# Nanobody design review: a Micromonospora CopG family protein

The target was a ribbon-helix-helix CopG family protein from Micromonospora.

Target sequence: MTEASSALTKVTVNLIPRGVDALERACARTRDTKTDTINRAIVVHALVLELVERGGGHLTVRHPNGSIERVHLL

Starting nanobody, numbered sequentially rather than by an antibody scheme: DVQLQASGGGSVQAGGSLRLSCVASQNIDDLDEIGWYRQVPGSQRERVALIRGVFAIYAGSVEGRFTISRDNAKNSIYLQMNNLKPEDSAVYYCRAKKGREYWGQGTQVTVSS

A model of the two together, with the target as the first chain:
């Protein structure tokens, strides 16, 4: 049962071991809850997808020394 | 400790292709990152391509020509190198990070004009 006006939607997922490790490290680093960390990660991922599309299939990182790297989602 | 075994180097003409392989002693997904560096004599090792989490990251000079990939079942990564240029000639090293850095032995890539 979904309540569209309540601001929260329940989603049930299984996390792979790498995802669990990343979640635990992120929570430990920021001292946020697992729920807050997951919500932030989803918003960040959605932005990255948009930026990659706008960037021609990748992101470009310019390092302070002038070198350039291209970042692709796998 | 992580053991890394690199292979696949060789000599090719400019415009040719090579595929490098690196076998790790553990699953690729257990590593913080893994990828390829290269070094010409007299220079520092430079990062070529790596996998970190869900990202593949490429040096700008190889983007569009090189593709890094993984095969978790074989504990392996690959570097497909297309449209090779003489400036790609170097010793290529597999490097992984799991807390500490680990390096494989180098494999020579030579691209002649």
């Amino acid at each position: 049962m979904t309540e569209a006006s309540s601001a929260l939607t329940k989603v049930t997922v299984n996390l792979i071991p790498r995802g669990v490790d990343a979640l635990e490290r992120a929570c430990a680093r920021t001292r946020d809850t697992k729920t807050d960390t997951i919500n932030r990660a989803i918003v960040v991922h959605a932005l990255v997808l948009e930026l990659v599309e706008r960037g021609g299939g990748h992101l470009t990182v310019r390092h302070p020394n002038g070198s350039i790297e291209r970042v692709h989602l796998l | 400790d992580v053991q890394l075994q690199a292979s696949g180097g060789g000599s090719v003409q400019a415009g040719g292709s090579l595929r490098l392989s690196c076998v790790a002693s553990q699953n690729i997904d257990d590593l913080d990152e893994i990828g390829w560096y290269r070094q010409v004599p007299g220079s520092q090792r430079e990062r070529v391509a790596l996998i970190r989490g869900v990202f593949a990251i490429y040096a700008g000079s190889v983007e569009g020509r090189f593709t890094i990939s993984r095969d978790n079942a074989k504990n392996s990564i690959y570097l497909q190198m297309n449209n090779l240029k003489p400036e790609d000639s170097a010793v290529y090293y597999c490097r992984a990070k799991k807390g500490r850095e680990y390096w494989g032995q180098g494999t020579q890539v030579t691209v002649s004009s």

All complexes were modeled, and the binding outcomes drawn from them were predictions, not measurements.

## 1. F55->L and A56->Y

In the binder's CDR2, F55 rested against target V71 and L73, while A56 touched target L74 and shared a backbone hydrogen bond with H72. The double mutant was likely a poorer binder than the starting design. It could not be placed reliably on the target, so no contacts explained the loss.

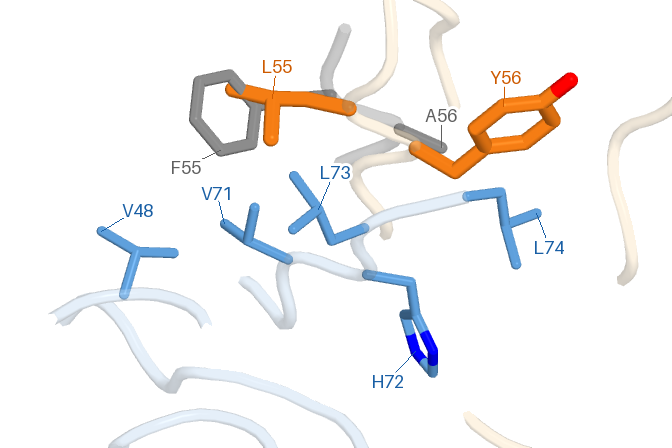
F55->L and A56->Y near target V71 through L74, with old side chains gray, new ones orange and target residues blue. Only one of the repeated predictions is pictured each time, with dashes for its possible hydrogen bonds; a bond that most other predictions lack is treated as absent in the text.

## 2. F55->Y

This swap added a hydroxyl to the ring lying against target V71 and L73. It probably left the binder holding the target less tightly. Y55 kept both contacts and also reached target V48, so the hydroxyl may have been costly to bury in that nonpolar patch.

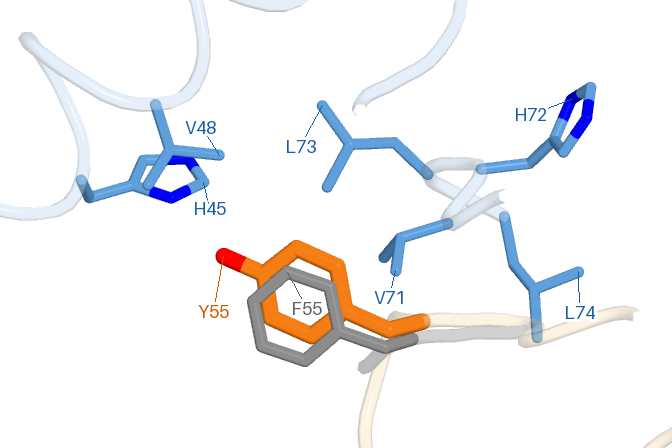
F55->Y beside target V48, V71 and L73.

## 3. D32->G

In CDR1, D32 only grazed target R25. Removing its side chain left predicted affinity about the same, and the starting design remained the incumbent. G32 made no lasting contact, suggesting that the aspartate had contributed little.

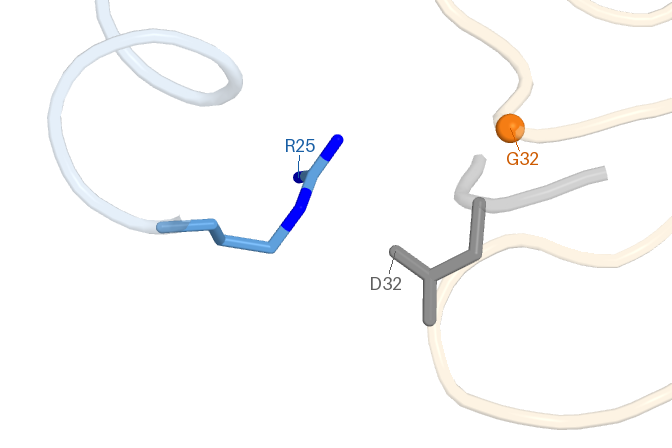
D32->G beside target R25.

## 4. F55->I, A56->S and I57->L

These binder residues lined the target's C-terminal strand: F55 against V71 and L73, A56 against H72 and L74, and I57 against E69 and V71. The mutant was likely a weaker binder than the incumbent. S56 and L57 preserved their predecessors' contacts, but I55 no longer reached target L73. That lost packing was a plausible cause, though no swap was isolated.

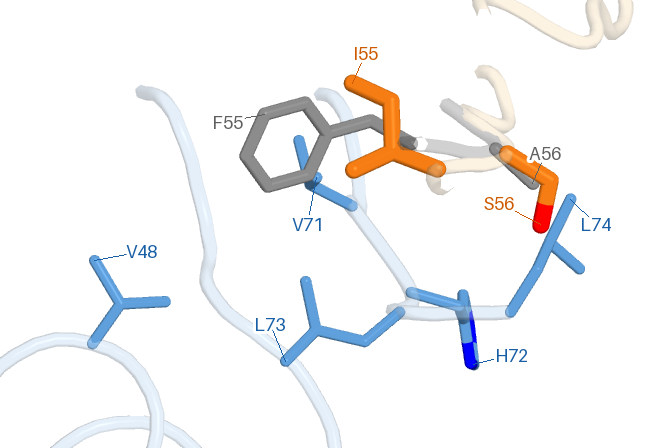
F55->I and A56->S near target V71 through L74.

## 5. V54->F

Binder V54 leaned on target L73 and shared a backbone hydrogen bond with L74. With phenylalanine there, the binder probably held the target more tightly, and this mutant became the incumbent.

F54 kept the backbone bond but lost the L73 contact. Binder D29 and L31 gained backbone hydrogen bonds to target R18, D29 lost its salt bridge to it, and the binder's own R70 no longer brought a positive charge close to it. The benefit may have come from this wider adjustment.

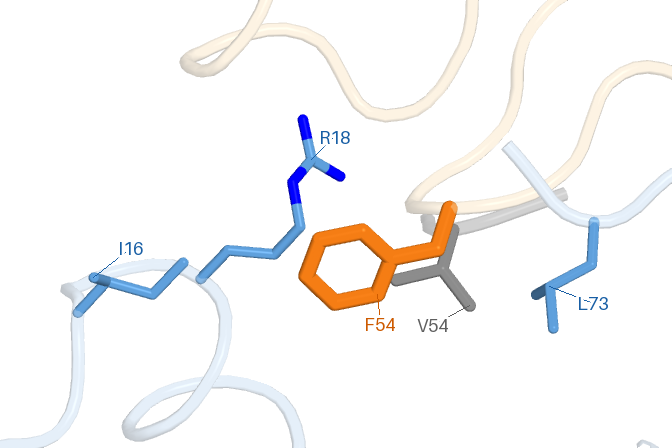
V54->F near target I16, R18 and L73.

## 6. L31->Y

Binder L31 made a backbone hydrogen bond to target R18. Swapping it for tyrosine did not appreciably alter predicted affinity. Y31 kept the bond, which presumably needed no particular side chain, and binder R70 again sat near target R18. The swap was not kept.

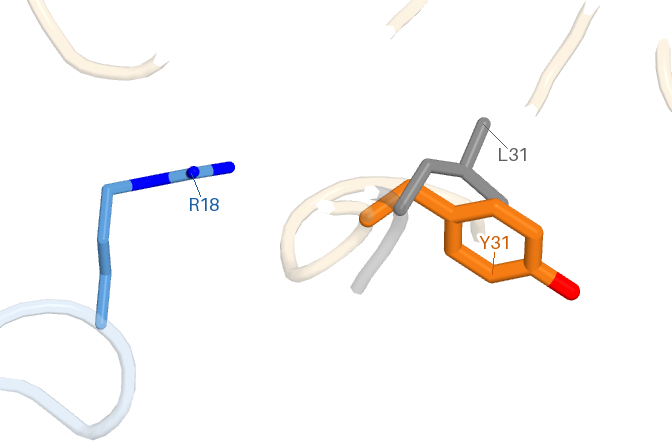
L31->Y beside target R18.

## 7. D30->V, L31->E and F54->I

Binder D30 brushed target R18, L31 hydrogen-bonded to it, and F54 paired with the backbone of target L74. This mutant was likely a poorer binder than the incumbent. V30 settled against target R18 and I54 against L73, but binder positions 29 and 31 lost their backbone bonds to R18. Removing F54 may have undone the earlier adjustment, although the CDR1 swaps could also have been responsible.

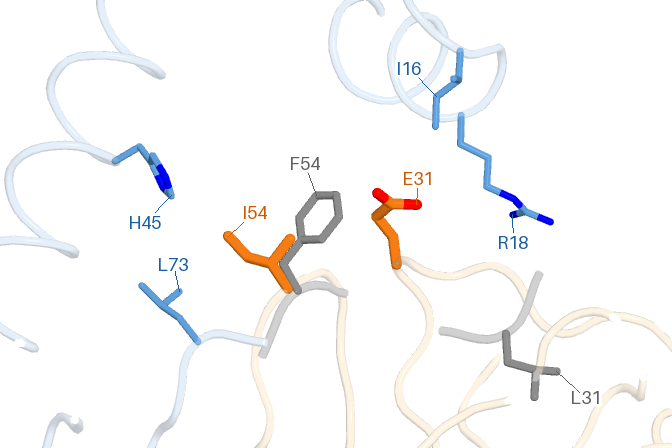
F54->I and L31->E near target I16, R18 and L73.

## 8. I28->V

This swap shortened a CDR1 side chain that only skimmed target R18. The mutant probably bound about as tightly as the incumbent, which stayed. V28 made the same faint contact, consistent with a peripheral position.

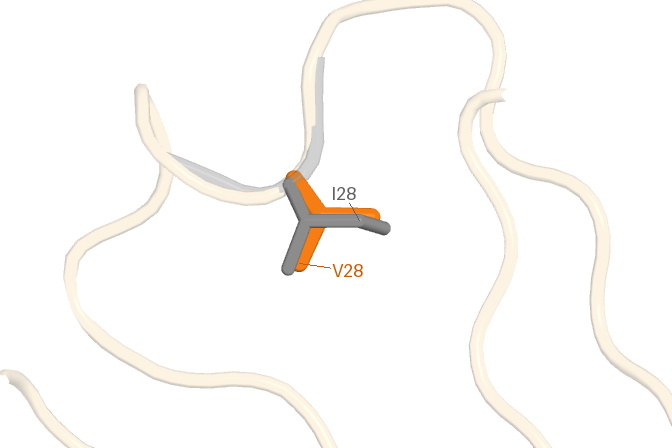
I28->V, with no target residue close enough to draw.

## 9. I28->R

The same isoleucine, at the fringe of target R18, was given a long, positively charged replacement. Predicted affinity was essentially unchanged, and I28 was retained. R28 found no stable partner, binder L31 lost its bond to target R18, and binder R70 drew near that arginine. These shifts apparently mattered little.

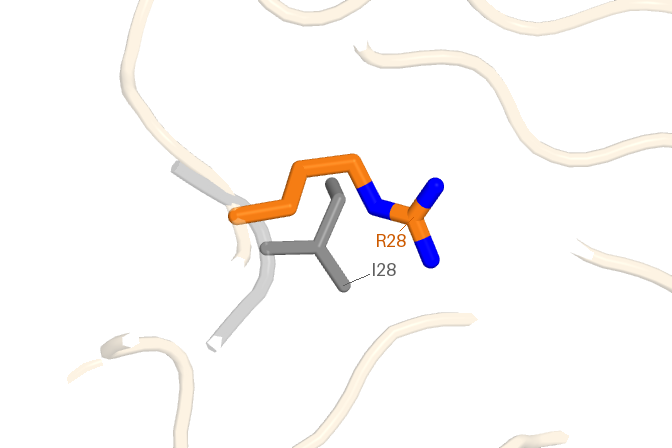
I28->R, with no target residue within drawing range.

## 10. R52->D, F55->Y and K97->W

Neither R52 in CDR2 nor K97 in CDR3 consistently touched the target, while binder F55 lay against target V71 and L73. The triple mutant was likely a better binder and became the incumbent.

D52 formed a salt bridge with target R18, Y55 only brushed R18 and H72 through L74, and W97 had no persistent contact. Binder F54 reached target I16, while D29 and L31 lost their bonds to R18. Reversing the charge near R18 was the most plausible benefit, especially as F55->Y alone had fared worse, but the swaps' contributions were not separated.

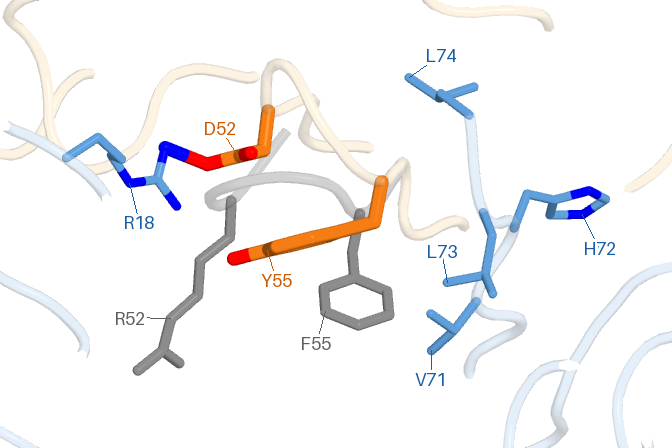
F55->Y and R52->D near target R18 and V71 through L74.

## 11. Y58->W

Y58 in CDR2 shared a backbone hydrogen bond with target R70 and laid its ring against H72. Tryptophan probably tightened binding and was carried forward.

W58 kept only the backbone bond, and binder I51 lost contact with target L74. Farther away, binder D32 met target R18 and binder E33 formed a salt bridge with target R25, although binder R95 also approached that positive charge. The local contacts did not explain the gain, which may have reflected a shift toward the target's helix.

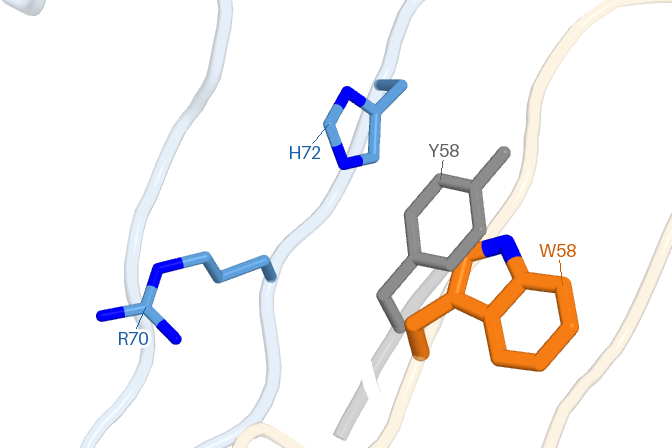
Y58->W beside target R70 and H72.

## 12. G53->K and I57->W

In CDR2, G53 lightly touched target L74, and I57 sat against target E69 and V71. Together the swaps sharply decreased predicted affinity. No dependable bound arrangement emerged. The added bulk may have obstructed strand pairing, or the lysine may have repelled target R18, but there were no contacts to support either idea.

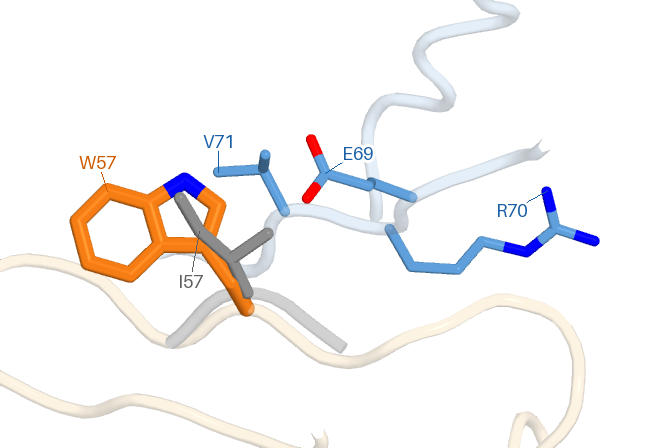
I57->W beside target E69, R70 and V71.

## 13. D32->Y and G53->L

Binder D32 touched target R18 but sat near the similarly negative D21, while binder G53 grazed target L74. The mutant was likely a stronger binder and replaced the incumbent.

Y32 lay against target R18 and D21, and binder L53 and D52 both pressed against R18. Binder I51 regained target L74, while F54 lost contact with target I16 and R18. Relieving charge repulsion and enclosing the arginine's long side chain could each have helped.

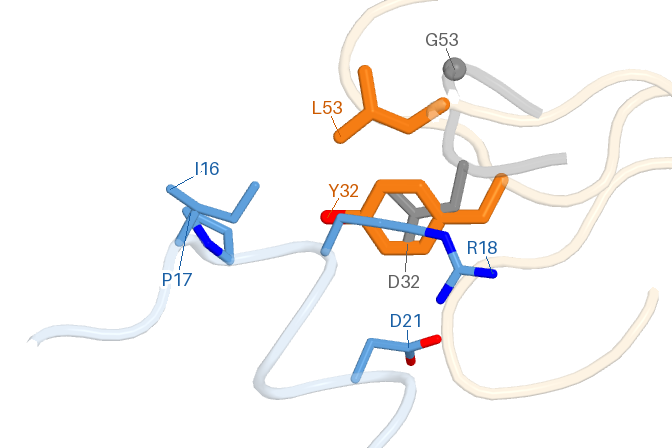
D32->Y and G53->L near target I16, R18 and D21.

## 14. Y32->I, D52->E and Y55->E

Binder Y32 covered target R18 and D21, D52 made both close contact and a salt bridge with R18, and Y55 skimmed R18 and the target's last three residues. The swaps probably left the binder holding far less tightly.

I32 touched only target R18, E52 kept the salt bridge without the packing, and E55 grazed target H72 and L74. Binder E33 also lost a salt bridge to R18. Extra negative charge apparently could not replace a close fit.

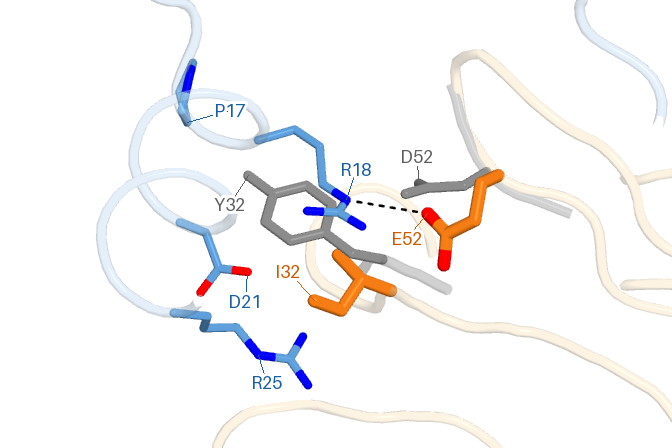
Y32->I and D52->E near target R18, D21 and R25.

## 15. Y32->L and F54->G

The incumbent's Y32 rested on target R18 and D21, and its F54 bonded to the backbone of target L74. Replacing both rings greatly decreased predicted affinity.

L32 touched target A22 instead, and G54 kept the backbone bond. Target R18 lost its salt bridge with binder E33 and its packing with D52 and L53. It gained a salt bridge and backbone bond with binder D29, with binder R70 nearby. Losing the tyrosine or loosening CDR2 with glycine may have dismantled the fit around R18.

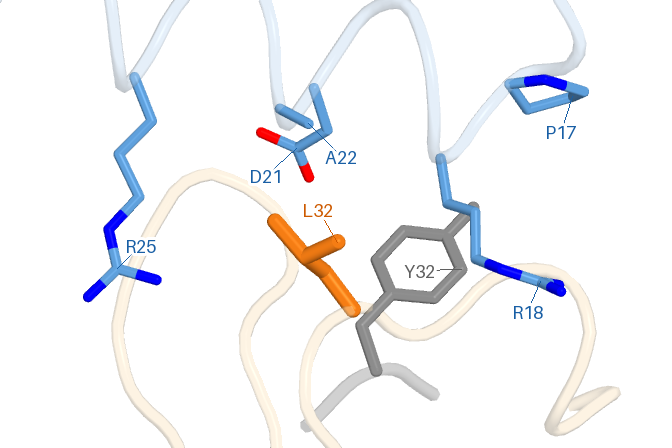
Y32->L near target R18, D21 and A22.

## 16. Y32->L, Y55->S and A56->G

Binder Y32 contacted target R18 and D21, Y55 brushed R18 and the target's C-terminus, and A56 paired with the backbone of target H72. This mutant was likely a far poorer binder than the incumbent. Its placement was too uncertain to assign contacts, though smaller side chains and a more flexible CDR2 were possible causes.

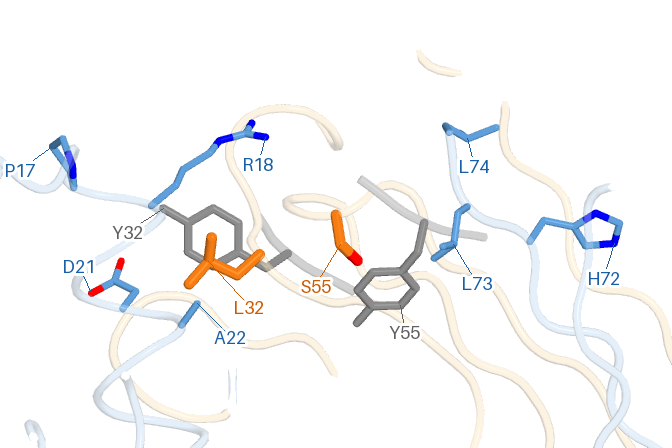
Y32->L and Y55->S near target R18, D21 and H72 through L74.

## The final design and what the target favored

Mutant 13 was the best design, predicted to bind far better than the start. It carried D32->Y, R52->D, G53->L, V54->F, F55->Y, Y58->W and K97->W.

Final sequence: DVQLQASGGGSVQAGGSLRLSCVASQNIDDLYEIGWYRQVPGSQRERVALIDLFYAIWAGSVEGRFTISRDNAKNSIYLQMNNLKPEDSAVYYCRAWKGREYWGQGTQVTVSS

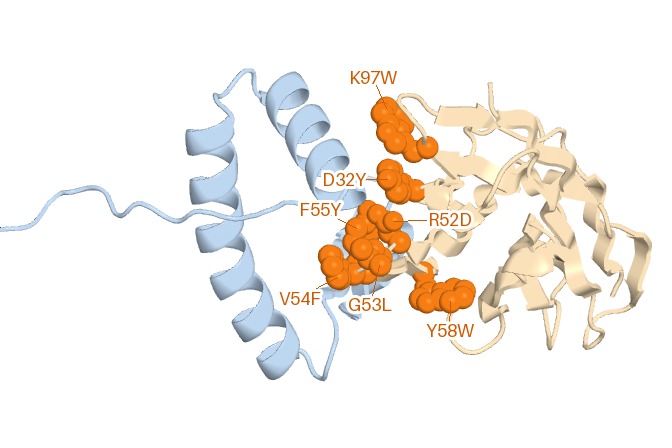
The final complex, with the target pale blue, the binder pale orange and side chains differing from the start as orange spheres.

The predictions favored a binder strand paired with the target's C-terminal strand, with backbone bonds from binder F54, A56, W58 and G60 to target L74, H72, R70 and I68, respectively. Large aromatics were preferred at 54 and 58, perhaps indirectly. Binder I51 and I57 supplied nonpolar packing, and framework R47 and E63 formed salt bridges with target E69 and R70.

At the target's helix, the favored design surrounded R18 with acidic binder residues at 33 and 52, tyrosine at 32 and leucine at 53. In the final model, binder W97 also hydrogen-bonded to target D21 and rested on R25. None of these residues was tested alone, while single swaps at binder 28 and 31 made little difference.

The predictions argued against replacing binder Y32, putting nonaromatic residues at 54 or 55, or disturbing A56 and I57, although most of that evidence came from combined swaps.